Researcher: The target is an N-6 DNA methylase from Intestinibacter sp., possibly just one domain of it: MKLSEEVKNKIIEILDSQEFKSNLYEGLTEEKRKELGQFYTPGKLCIQMIEKFDCDSLSNKNILDPTCGSGNLLIACLIAGADSDKLFGNEYDSIAVDLCRKRLNRCCDILNKPHIKDYQIHQGNALGKWCLTDFSEEYLTKFDPQYIDDENYINNKQKQVSLF

The starting binder is a nanobody: QVQLQESGGGLVQAGGSLRLSCAASGNILSLNIMGWYRQAPGKEREFVAGINRGGSANYADSVKGRFTISRDNAKNTVYLQMNSLKPEDTAVYYCAVINIKVGGLIITQIYWGQGTQVTVSS

In silico complex, binder last:
């Protein structure tokens, strides 16, 4: 899909802002900040990842990041017009999960959108059983893990990040 | 842009069987899940069963062992064989097709049928 220049500029502005890069990490150890920063997806990469999808809009679509980290790609989707009640993430690191919820909700405030529910950002291992059983949300589909090869997904996502 | 037509609902006595069918047409992606959901009066819509193109199926605990989902990929048709029906299975049953796109994200679009009534009398 093609994002407007206005939307692309807003994604970059919000994700590169002091609030979204540093202030939400307050109270973390230096080691933990460095660890989370290794997986910080730049706004330009988030735009490229979204534009690779062959769809006209992110509205009325369920969107899952199965390795969401602190939520940059989900935040970019929200700015690009995704519905806040249809964004989902999975992350193993409990601190990243908490940051993802807080950062998404702060972005919801900026965009005047409803806050997400805590269950939309799941703490756990990769998609398997979590995707099949742990959501009661009307719009959430159950994923069959055999269509989502965690190894191929992780390798592809890491390759995209490394180009930046 | 996906159209769904359910059939096979009706009235049946407890312990009986029904077979639901749903034909799908339109822009169905190569990566998709077909499934069934149900909604009883005064309750939220709930997952019943889902099946991928390879035939791997998943079931809600309440229907395991009694219901069997299957699909015909050539016809884009999904079936639900419902055996040993109970009054608590009474609901409107909705066919669903979930189109899936995979990349840096997983993006899904769910399409719903209009529903078919299943009534199980005691």
């Amino acid at each position: 899909m093609k994002l407007s220049e206005e939307v692309k500029n807003k994604i970059i502005e919000i994700l590169d802002s002091q609030e979204f890069k540093s202030n939400l990490y307050e109270g973390l150890t230096e080691e933990k900040r460095k660890e989370l920063g290794q997986f910080y997806t730049p706004g330009k990469l988030c735009i490229q990842m979204i534009e690779k999808f062959d769809c006209d809009s992110l509205s009325n679509k369920n969107i899952l990041d199965p390795t969401c980290g602190s939520g940059n790609l989900l935040i970019a989707c929200l700015i690009a017009g995704a519905d806040s009640d249809k964004l989902f993430g999975n992350e193993y690191d409990s601190i990243a999960v908490d940051l993802c919820r807080k950062r998404l909700n702060r972005c919801c405030d900026i965009l005047n959108k409803p806050h997400i529910k805590d269950y939309q950002i799941h703490q756990g291992n990769a998609l398997g059983k979590w995707c099949l059983t742990d959501f009661s949300e009307e719009y959430l589909t159950k994923f069959d893990p055999q269509y989502i090869d965690d190894e191929n997904y992780i390798n592809n996502k890491q390759k995209q990040v490394s180009l930046f | 842009q996906v159209q769904l037509q359910e059939s096979g609902g009706g009235l049946v006595q407890a312990g009986g069987s029904l077979r639901l069918s749903c034909a799908a047409s339109g822009n169905i992606l190569s990566l998709n899940i077909m499934g069934w959901y149900r909604q009883a009066p005064g309750k939220e819509r709930e997952f019943v069963a889902g099946i991928n193109r390879g035939g791997s199926a998943n079931y809600a605990d309440s229907v395991k062992g009694r219901f069997t989902i299957s699909r015909d990929n050539a016809k884009n048709t999904v079936y639900l064989q419902m055996n040993s029906l109970k009054p608590e299975d009474t609901a409107v049953y909705y066919c669903a097709v979930i189109n899936i796109k995979v990349g840096g994200l997983i993006i899904t679009q769910i399409y719903w049928g209009q529903g078919t009534q299943v009534t199980v009398s005691s």

How does it sit?

Modeller: Every structure and outcome here is a computed prediction, untested by experiment. Numbering runs sequentially along each chain, without an antibody scheme. The nanobody binds through CDR3, where Ile106 and Thr108 pair backbone to backbone with the target's Leu64 and Asn62. Its Lys101, Leu105 and Ile107 gather around the target's Phe53. This design is our first template, the best so far, on which each step builds.

Researcher: In which direction does Leu105Pro, in CDR3, push binding?

Modeller: Sharply downward, by prediction. Leucine rests against the target's Phe53, Ile63, Asp65 and Leu73, while proline yields no reliable pose. It probably both shortens that reach and distorts the backbone beside the strand pairing.

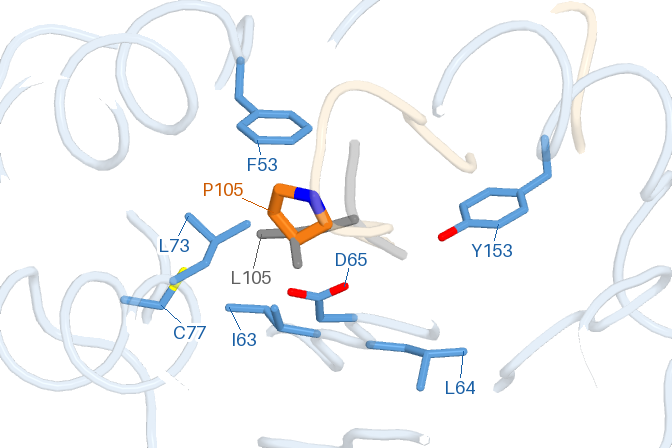
Leu105Pro near Phe53, Ile63 and Leu73, with the old side chain gray, the new one orange and target residues blue. Here and below, any dashes link polar atoms that lie close in one sampled model; the description keeps to bonds found in a majority of the models.

Researcher: Is the binder worse after Asn32Phe in CDR1 and Ile98Leu in CDR3?

Modeller: Yes, it is predicted to bind worse. Neither original residue holds a steady contact, so lost contacts cannot explain why the pose becomes uncertain.

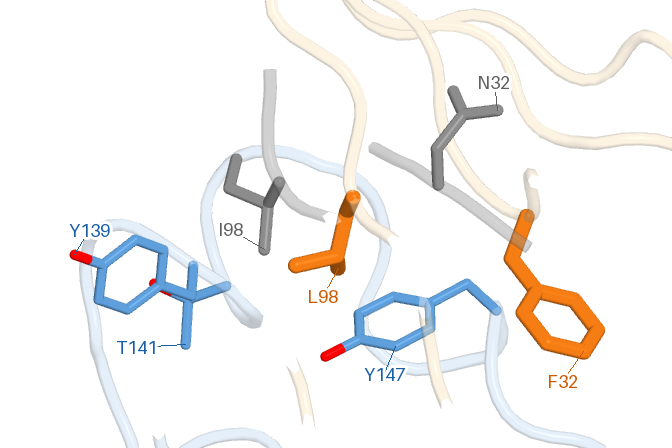
Ile98Leu and Asn32Phe with the target's Tyr139, Thr141 and Tyr147.

Researcher: Would ordering Leu105Ile with Ile106Tyr give me a better binder?

Modeller: No, expect a far worse one, with no dependable pose. The template's Ile106 lies against the target's Leu64 and Pro66. A bulky ring there, or earlier branching at 105, could spoil the fit, but this step cannot separate them.

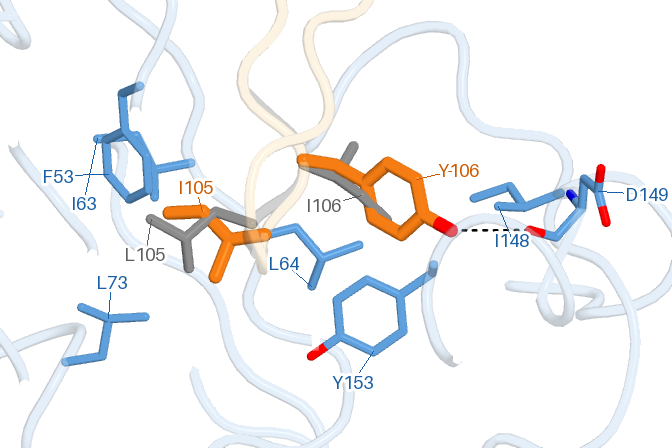
Leu105Ile and Ile106Tyr with the target's Phe53, Ile63, Leu64 and Leu73.

Researcher: Which way do Ile98Val and Leu105Ala move binding?

Modeller: Steeply down in the prediction, and no clear pose emerges. Ile98 has no stable contact to lose, whereas alanine probably cannot span the target's Phe53 and Leu73 as leucine does. That makes 105 the likelier cause.

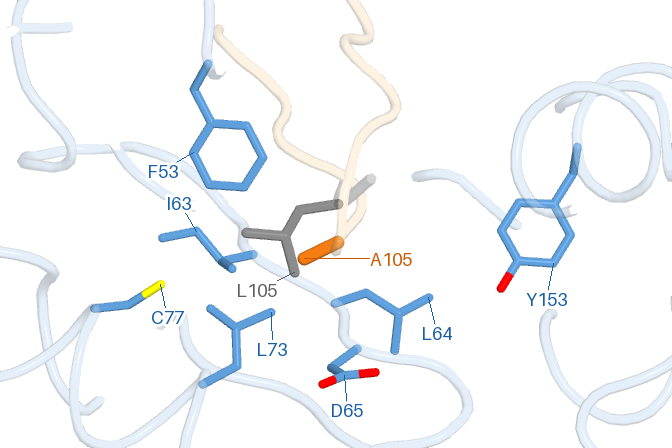
Leu105Ala with the target's Phe53, Ile63 and Leu73.

Researcher: Does Ser56Lys, in CDR2, with Ile106Tyr leave it worse than the template?

Modeller: Yes, modelled binding is weaker and the placement uncertain. Ser56 has no regular partner on the target. Suspicion falls on tyrosine disturbing the packing against the target's Leu64, though it is never tried alone.

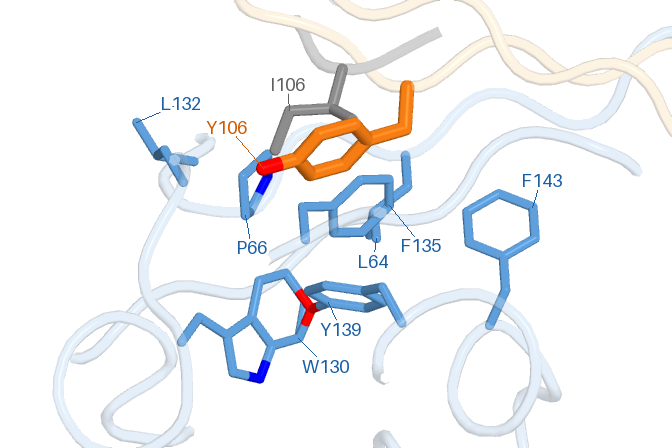
Ile106Tyr with the target's Leu64, Pro66 and Phe135.

Researcher: Would Ser56Lys with Leu105Tyr be a better order?

Modeller: No, it is predicted to be much worse, without a trustworthy pose. Lysine may contribute, but proline, isoleucine, alanine and tyrosine at 105 all accompany large drops. I infer that the patch by the target's Phe53 and Leu73 needs leucine's shape as well as its hydrophobicity.

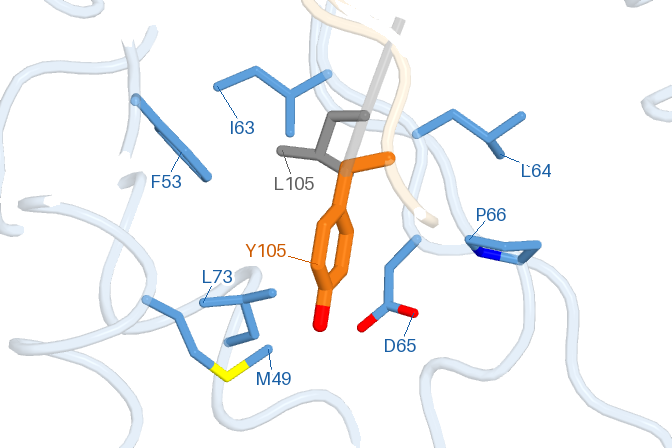
Leu105Tyr with the target's Met49, Phe53 and Leu73.

Researcher: Where do Ile100Gln and Ile107Leu, both in CDR3, take binding?

Modeller: Far downward, as computed, and the pose is unresolved. Ile107 sits against the target's Phe53, Lys61 and Ile63, while Ile100 has no lasting contact. Leucine may suit a strand less than beta-branched isoleucine, or glutamine may unsettle the loop.

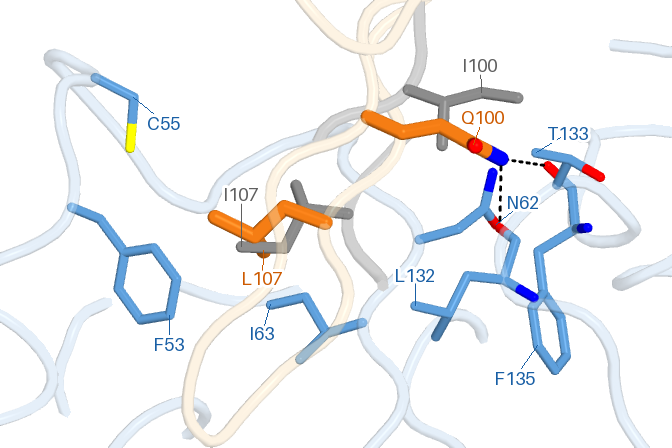
Ile107Leu and Ile100Gln with the target's Phe53, Asn62 and Ile63.

Researcher: Is it a worse binder after Lys101Tyr in CDR3?

Modeller: No, it is predicted to bind better. Lysine touches the target's Phe53 and hydrogen bonds to the Asp54 backbone. Tyrosine gives up that bond but lies across Phe53, Asp54 and Cys55, so a broad ring seems to suit this loop. As the pose shifts, the binder's Gln109 gains a hydrogen bond to the target's Lys61, and Ile106 leaves the target's Pro66. This becomes the template.

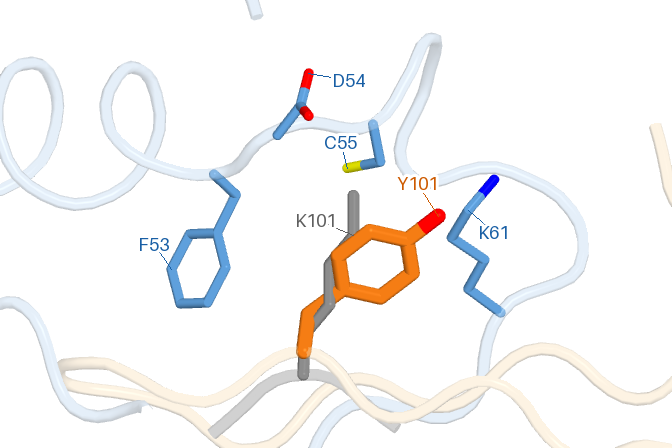
Lys101Tyr with the target's Phe53, Asp54 and Cys55, the old binder overlaid on the new pose.

Researcher: Would ordering Ile98Thr improve on that?

Modeller: No, expect an equivalent binder. The pose moves, but neither residue consistently reaches the target, which may be why a polar side chain is tolerated. The template keeps isoleucine.

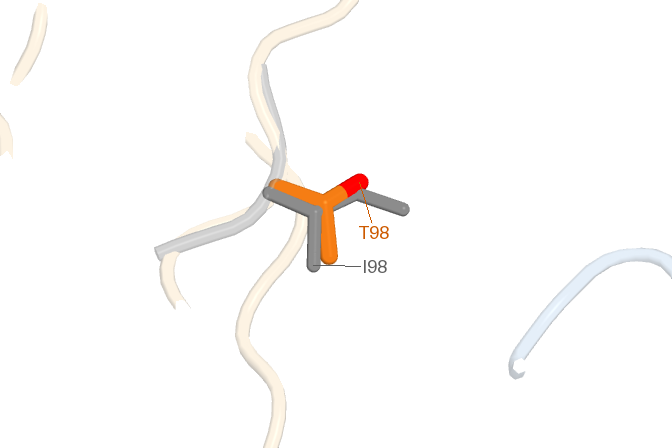
Ile98Thr, the old binder overlaid on the new pose, with no target residue near enough to draw.

Researcher: In which direction do Ala57Thr in CDR2 and Gly104Arg in CDR3 push binding?

Modeller: Upward, in the prediction. Glycine only grazes the target. In an adjusted pose, arginine leans on the target's Met49 and Leu73, forms a salt bridge with Asp65, and hydrogen bonds to Thr67's backbone and side chain. A long stem with a positive tip plausibly suits hydrophobic residues beside an acid. Position 57 makes no steady contact either way, but cannot be ruled out. Both mutations join the template.

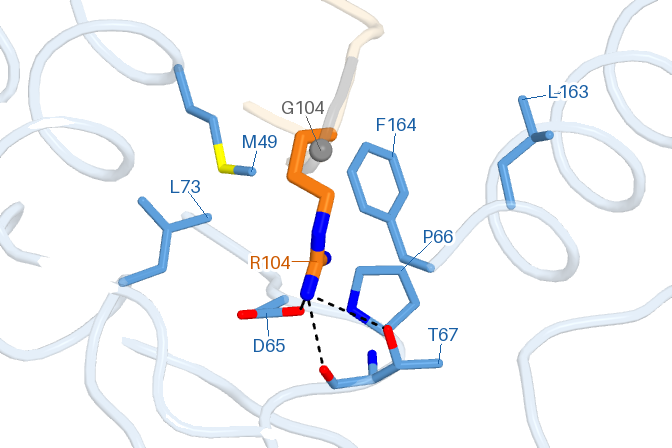
Gly104Arg with the target's Met49, Asp65, Thr67 and Leu73.

Researcher: Does it bind worse with Asn58Gln, in CDR2, and Ile107Val?

Modeller: Yes, the prediction is weaker. The longer glutamine loses Asn58's hydrogen bond to the backbone of the target's Lys142. Valine keeps isoleucine's partners with less bulk, while the pose shifts and the binder's Tyr101 slips off the target's Cys55. Either mutation could be responsible.

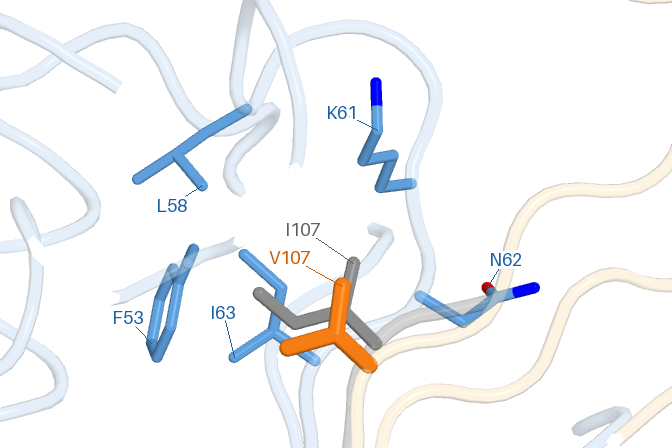
Ile107Val with the target's Phe53, Lys61 and Ile63.

Researcher: Would ordering Leu31Tyr in CDR1 with Arg53Ser in CDR2 get me a better binder?

Modeller: No, a comparable one is expected. The pose changes, but neither position engages the target steadily, before or after. The template stands.

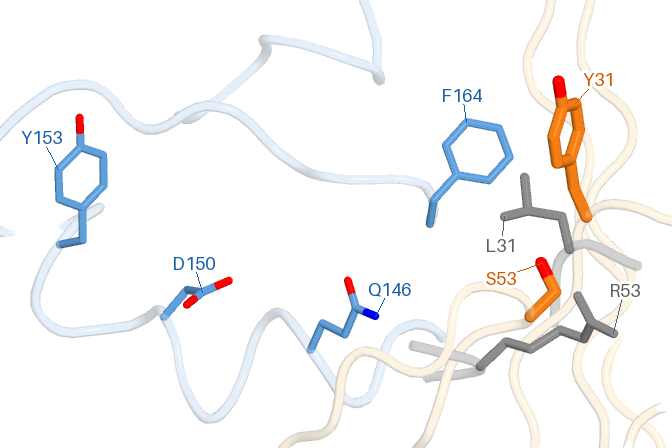
Leu31Tyr and Arg53Ser with the target's Gln146, Asp150 and Tyr153.

Researcher: Which way does binding go with Asn32Arg and Ser56Pro?

Modeller: Predicted binding falls a long way. In a shifted pose, arginine merely brushes the target's Tyr153, where asparagine had no steady contact, and proline loses serine's faint touch on the target's Pro145. Such small differences do not explain the drop, though proline might strain CDR2.

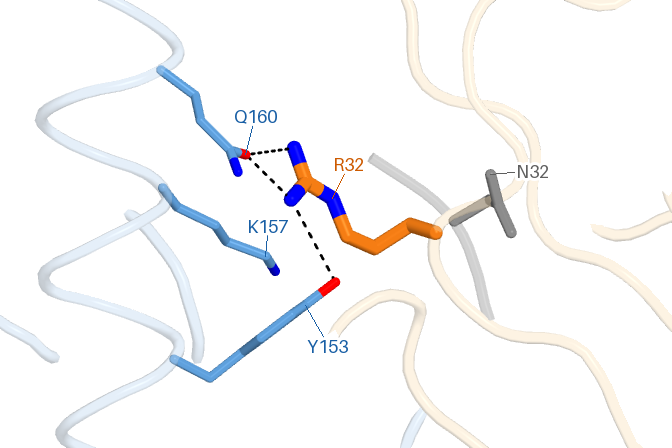
Asn32Arg with the target's Tyr153, Lys157 and Gln160, the old binder overlaid on the new pose.

Researcher: Is the binder worse after Ile98Leu with Arg104Ala?

Modeller: Yes, it is modelled to bind worse, and the pose moves. Alanine keeps only the contact with the target's Met49, losing Leu73, the Asp65 salt bridge and the Thr67 bonds. That supports a role for arginine, but Ile98 touches the target's Phe143 in this template, and leucine loses that too.

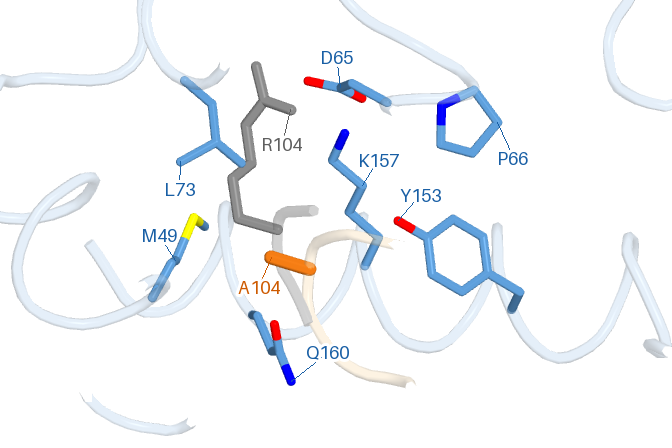
Arg104Ala with the target's Met49, Asp65 and Leu73.

Researcher: Would ordering Leu29Thr in CDR1 with Ile110Thr in CDR3 give me a better binder?

Modeller: Yes, a better one is predicted, and both mutations enter the template. The pose shifts, but neither position holds a steady contact before or after, so the contacts leave the gain unexplained.

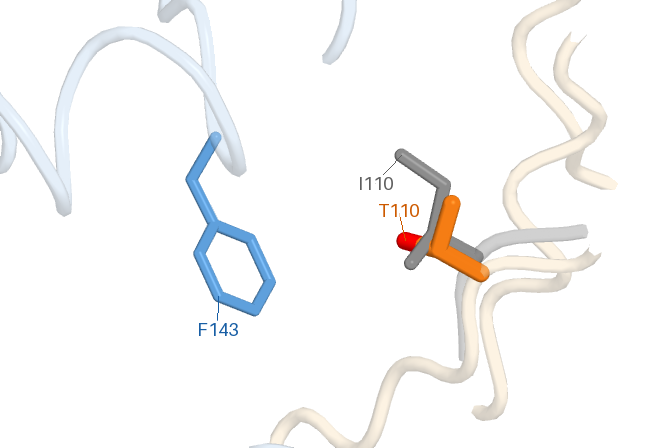
Ile110Thr with the target's Phe143.

Researcher: Which design is best overall?

Modeller: This latest template, carrying Leu29Thr, Ala57Thr, Lys101Tyr, Gly104Arg and Ile110Thr. It is predicted to bind far better than the start, with a confidently modelled interface. Its sequence is: QVQLQESGGGLVQAGGSLRLSCAASGNITSLNIMGWYRQAPGKEREFVAGINRGGSTNYADSVKGRFTISRDNAKNTVYLQMNSLKPEDTAVYYCAVINIYVGRLIITQTYWGQGTQVTVSS

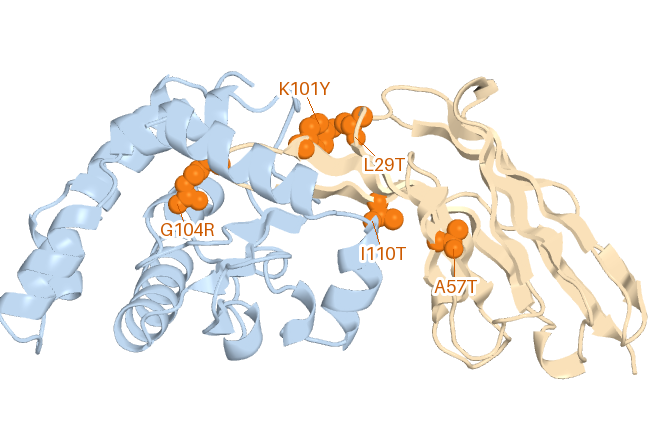
The final complex, with the target pale blue, the binder pale orange and side chains that differ from the start as orange spheres.

Researcher: So what does this target want from a binder?

Modeller: The predictions favor a CDR3 whose Ile106 and Thr108 pair with the backbone of the target's Leu64 and Asn62. Beside that pairing, they favor aliphatic side chains: leucine at 105 against the target's Phe53, Ile63 and Leu73, and isoleucine at 106 and 107. They also favor an aromatic ring at 101 over the target's Phe53 to Cys55, and a long, positive side chain at 104 reaching its Asp65 and Thr67.

Further support comes from the binder's Gln109, bonded to the target's Lys61, and Thr108, resting on its Phe143. The binder's Ile33, Gly50, Asn52 and Asn58 form a second patch around the target's Tyr147.

The predictions argue against replacing Leu105, especially with proline. Tyrosine at 106, leucine or valine at 107, alanine at 104 and the substitutions tried at 32, 56 and 58 also look best avoided, though each is seen only alongside another mutation.